Nanobody variants against ribosomal protein uL18

The target is bacterial uL18, a protein of the large ribosomal subunit. Its site combines a stretch of beta sheet, bearing aromatic and small polar side chains, with neighboring loops and a helix rich in positive charge.

Target sequence: MAKTTSGLNQRKRRHIRVRKKVAGTSDRPRLSVFRSANHIYAQVIDDDNGNTIASASTVEADINQQKDGKTKVEIAAIVGKLAGERATEKGVNKVVFDRAGFKYHGRVKALAEGARKAGLDF

Starting nanobody: QVQLQESGGGLVQPGGSLRLSCAASGFISNTLVMSWVRQAPGEGREWVSDILVTNGMTFYADSVKGRFTIARDNVKNTLYLLMDSLKSDDTAVYYCARTALPDDEFVNEAEEHWGQGTQVTVSS

All structures and outcomes here are computed rather than measured, so each verdict on binding is a prediction from a modelled interface. Residues are numbered sequentially along each chain, not by an antibody scheme. Every mutation is in the nanobody, and each variant is built from and compared with the current lead, the best design so far.

1. What happens with isoleucine in place of Phe59, a CDR2 residue that rests against the target's Tyr41 and Val59? Prediction: the variant ranks worse than the starting design. No reliable pose emerges, but a branched aliphatic side chain plausibly covers the tyrosine less well than a flat ring does.

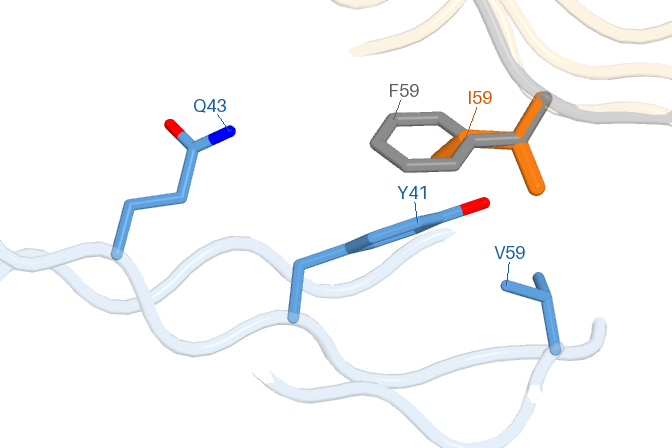
Isoleucine (orange) in place of Phe59 (gray), laid onto the earlier pose, with target residues Tyr41, Gln43 and Val59 in blue. Dashes in these pictures mark polar contacts in a single prediction; the discussion ignores those that don't recur across predictions.

2. How does valine in place of Phe59 fare against the same two target residues? Prediction: it underperforms in silico, and phenylalanine stays. The pose is again uncertain, though the two results together suggest that hydrophobicity alone cannot replace the ring.

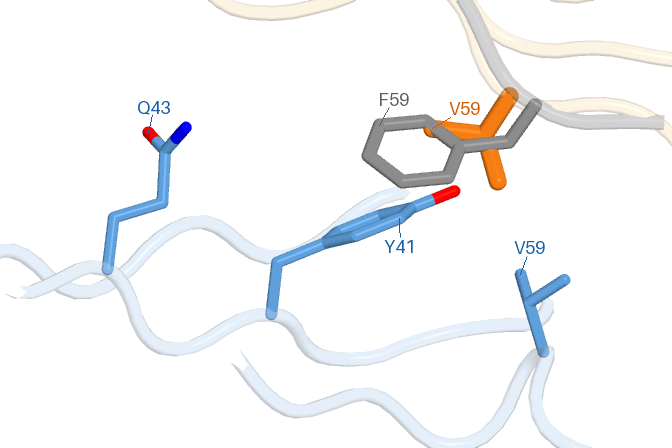
Valine in place of Phe59, with the target's Tyr41, Gln43 and Val59.

3. In CDR3, Phe106 lies against the target's Arg99, Gly101 and Phe102. What does aspartate in place of Phe106 do? Prediction: it is expected to boost binding, and this variant becomes the current lead. The aspartate makes no lasting contact in this model, so direct contacts do not explain the gain. Its negative charge may simply suit such a basic surface.

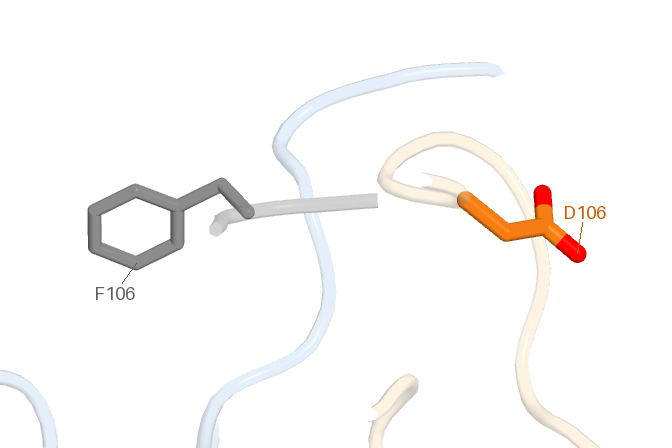
Aspartate in place of Phe106, with the old binder laid onto the new pose and no target residue near enough to draw.

4. Leu52 of CDR2 nestles against the target's Phe34 and Tyr41. What follows from threonine in place of Leu52? Prediction: the modelled interface deteriorates sharply. The nanobody finds no dependable placement, perhaps because a shorter, more polar side chain leaves the two rings poorly covered.

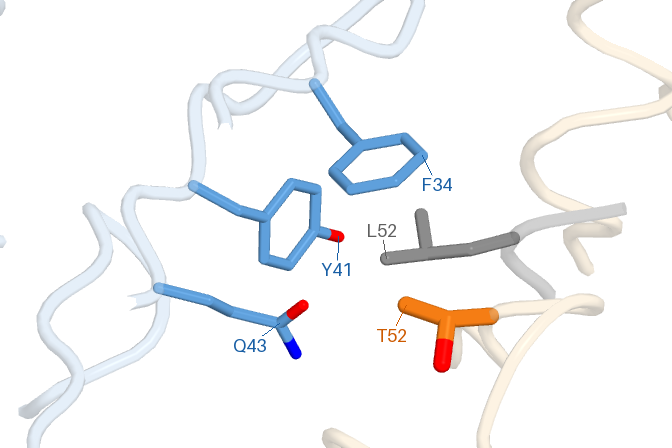
Threonine in place of Leu52, beside the target's Phe34, Tyr41 and Gln43.

5. What about serine in place of Asn108, a CDR3 residue that only grazes the target's Lys103 in the current lead? Prediction: the ranking is essentially unchanged, and the mutation is not kept. Serine brushes the same lysine, so one neutral polar residue seems to stand in for the other in this pose.

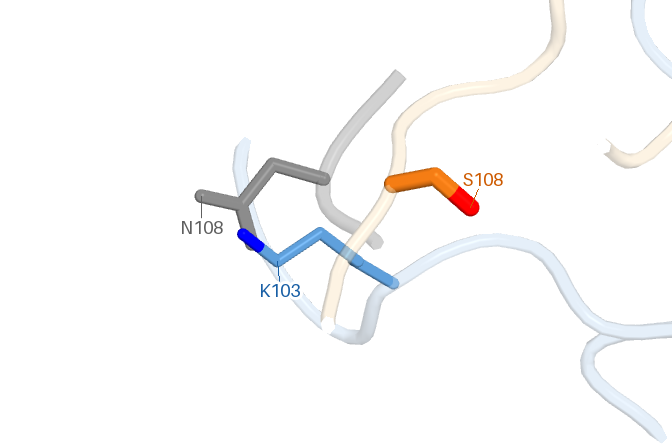
Serine in place of Asn108 near the target's Lys103, with the old binder laid onto the new pose.

6. Asp50 of CDR2 hydrogen-bonds to the target's Ser36 and Tyr41 and also leans on that tyrosine. What is the effect of glutamate in place of Asp50? Prediction: the variant ranks far worse. Its pose is unresolved, but since the charge is the same, the extra methylene probably carries the carboxylate out of position for those bonds.

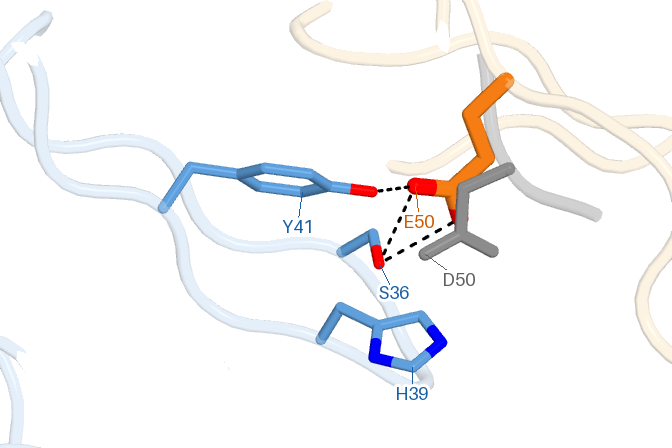
Glutamate in place of Asp50, with the target's Ser36, His39 and Tyr41.

7. The nanobody's Pro102, in CDR3, has no consistent contact with the target in the current lead. How does glutamate in place of Pro102 compare? Prediction: it ranks about level, so proline remains. The pose shifts, yet glutamate finds no steady partner either, which may be why the added charge brings nothing.

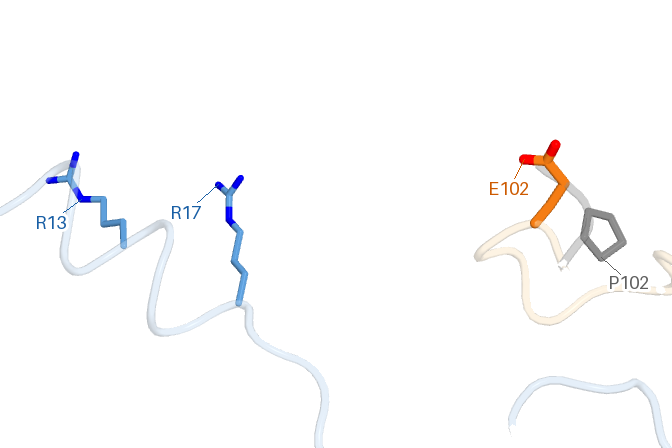
Glutamate in place of Pro102, with the target's Arg13 and Arg17.

8. What comes of phenylalanine in place of Leu52, the residue lying on the target's Phe34 and Tyr41? Prediction: binding is expected to diminish greatly. No trustworthy pose results. Taken with the threonine variant, this suggests a space that suits leucine's size and shape and that a rigid ring may crowd.

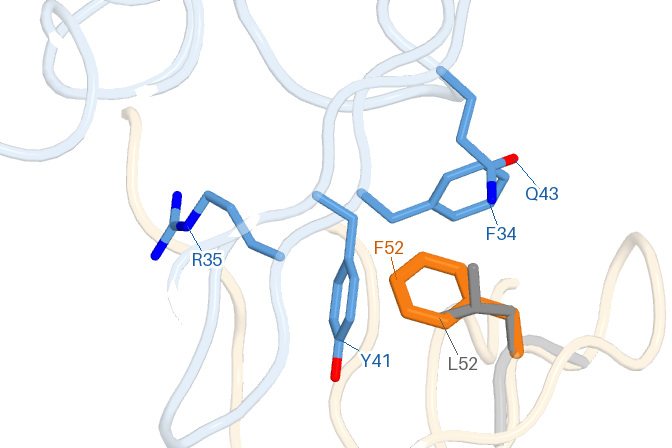
Phenylalanine in place of Leu52, laid onto the earlier pose, with the target's Phe34, Arg35, Tyr41 and Gln43.

9. Ala110 of CDR3 touches the target's Phe102. How does the design respond to isoleucine in place of Ala110? Prediction: it ranks worse than the current lead. The model leaves its placement in doubt, and one possibility is that the bulky, branched side chain fits poorly beside that ring.

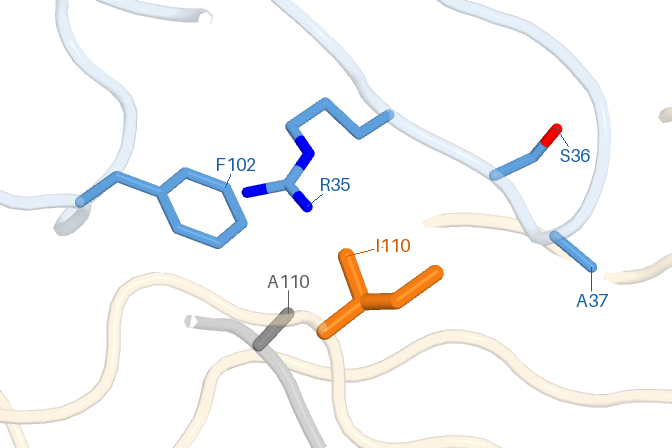
Isoleucine in place of Ala110, with the target's Arg35, Ser36, Ala37 and Phe102.

10. And proline in place of Ala110, at the same contact with the target's Phe102? Prediction: it outperforms the current lead in silico by a wide margin and replaces it. Proline keeps that contact, while the nanobody's Leu32, Met57 and Leu101 gain packing against the target's Phe34, Thr52 and Ala100, respectively. The nanobody's Thr54 eases away from the target's Phe34. Proline restricts the backbone, so it may hold CDR3 in a shape that seats the whole binder better.

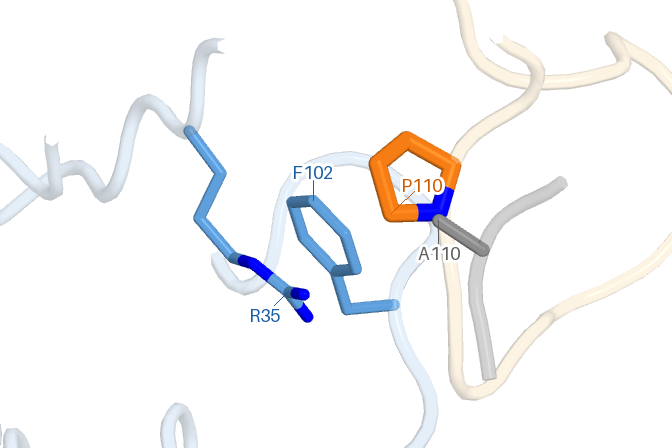
Proline in place of Ala110, beside the target's Arg35 and Phe102.

11. What does isoleucine in place of Asp50 do, given the aspartate's hydrogen bonds to the target's Ser36 and Tyr41? Prediction: the variant is expected to bind far worse. It yields no convincing pose. Isoleucine's side chain cannot form those bonds, and together with glutamate it points to a need for both polarity and the proper length.

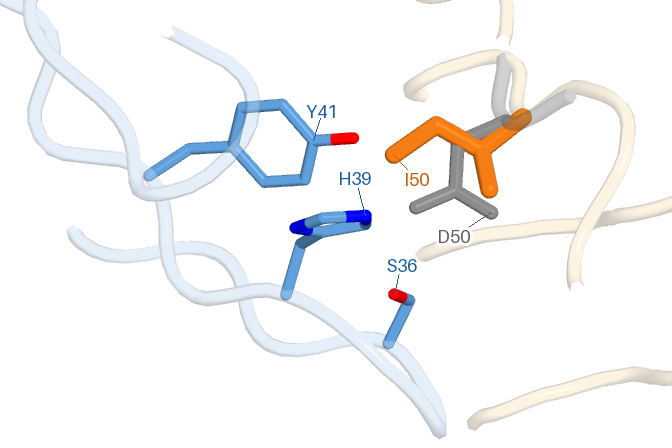
Isoleucine in place of Asp50, laid onto the earlier pose, with the target's Ser36, His39 and Tyr41.

12. Thr54 of CDR2 now only skims the target's Phe34. What happens with serine in place of Thr54? Prediction: the modelled interface deteriorates markedly. Serine skims the same ring, but the nanobody's Leu32 and Met57 lose their packing against the target's Phe34 and Thr52. The local contact does not explain so large a drop, though threonine's methyl group may help shape the loop.

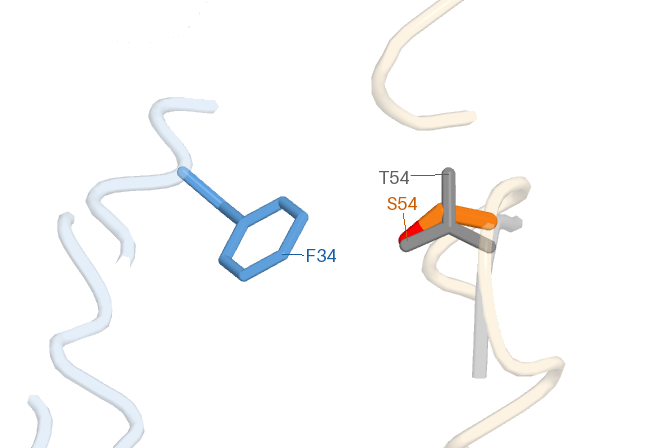
Serine in place of Thr54, near the target's Phe34.

13. Thr99, at the start of CDR3, sits against the target's Ser36. How does serine in place of Thr99 fare? Prediction: it ranks better and is carried forward as the current lead. Serine only lightly meets the target's Arg35, Ser36 and Ala37, but the nanobody's Leu101 now reaches the target's Arg17 and Val18, and its Pro102 meets the target's Phe102. In exchange, Leu32 and Leu101 lose the target's Phe34 and Ala100, and Pro102 loses a backbone hydrogen bond to the target's Arg19. The smaller residue may let CDR3 settle more favorably.

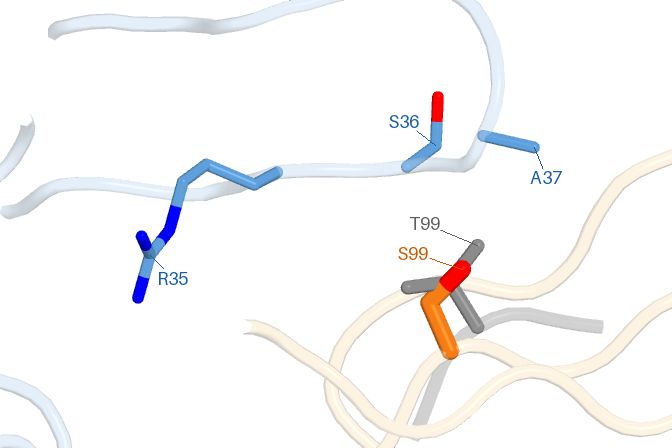
Serine in place of Thr99, with the target's Arg35, Ser36 and Ala37.

14. Pro110 now presses against the target's Arg35 and Phe102. What results from valine in place of Pro110? Prediction: the variant underperforms heavily in silico. Valine keeps both contacts, but the pose moves, and the nanobody's Leu52, Leu101 and Pro102 part from the target's Gln43, Val18 and Phe102, respectively. This supports the idea that proline contributes through backbone shape.

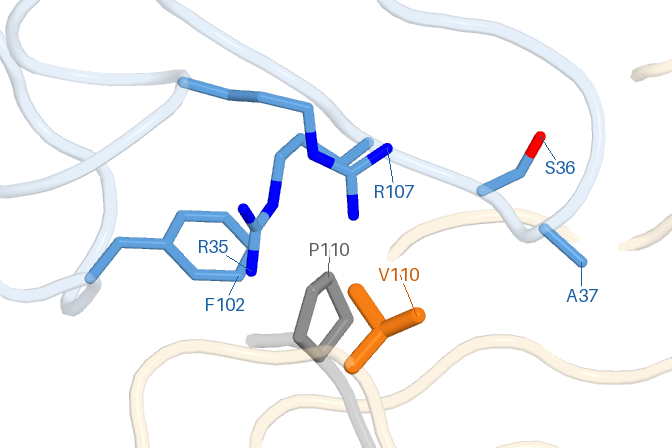
Valine in place of Pro110, with target residues including Arg35, Phe102 and Arg107.

15. Asn108 now lies against the target's Phe102 and Lys103, hydrogen-bonds to the backbone of the target's Lys103 and His105, and bonds through its own backbone to the target's Arg35. What does aspartate in place of Asn108 do? Prediction: it ranks far worse, and asparagine stays. Aspartate keeps the Arg35 bond and both touches and hydrogen-bonds to His105. However, the nanobody's Asp106 trades a salt bridge with the target's Lys103 for simple packing, and its Leu101 leaves the target's Arg17 and Val18. Unlike asparagine, or the serine tolerated in an earlier lead, a carboxylate cannot donate hydrogen bonds, which may unsettle the loop.

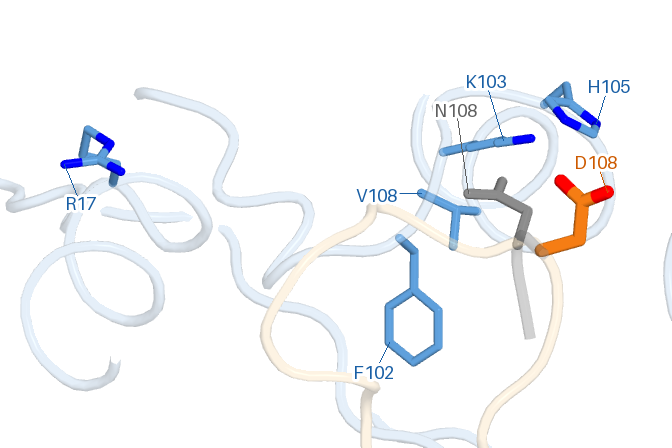
Aspartate in place of Asn108, with target residues including Phe102, Lys103 and His105.

The best design overall is variant 13, which carries Ser99, Asp106 and Pro110. It ranks far better than the start, and its interface is predicted with confidence.

Final nanobody: QVQLQESGGGLVQPGGSLRLSCAASGFISNTLVMSWVRQAPGEGREWVSDILVTNGMTFYADSVKGRFTIARDNVKNTLYLLMDSLKSDDTAVYYCARSALPDDEDVNEPEEHWGQGTQVTVSS

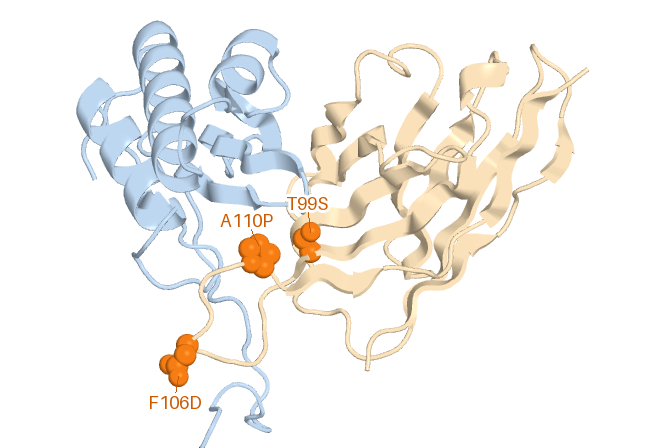
The final complex, with the target pale blue, the binder pale orange and the side chains that differ from the start as orange spheres.

Against the target's sheet, the predictions favor a closely fitted CDR2: a short carboxylate at 50 for the target's Ser36 and Tyr41, leucine at 52 for its Phe34 and Tyr41, threonine at 54, and an aromatic ring at 59. In CDR3 they favor a small serine at 99, a neutral polar residue at 108, and proline at 110 against the target's Phe102. In the final model, the nanobody's Leu101 packs into the target's loops, while its Asp106 pairs with the target's Lys103 and its Glu109 with the target's Arg35 and Arg107.

The predictions disfavor a longer or nonpolar residue at 50, threonine or phenylalanine at 52, serine at 54, and isoleucine or valine at 59 or 110. Although the site is basic, they favor added negative charge only selectively: it helps at 106, changes little at 102 and is best avoided at 108.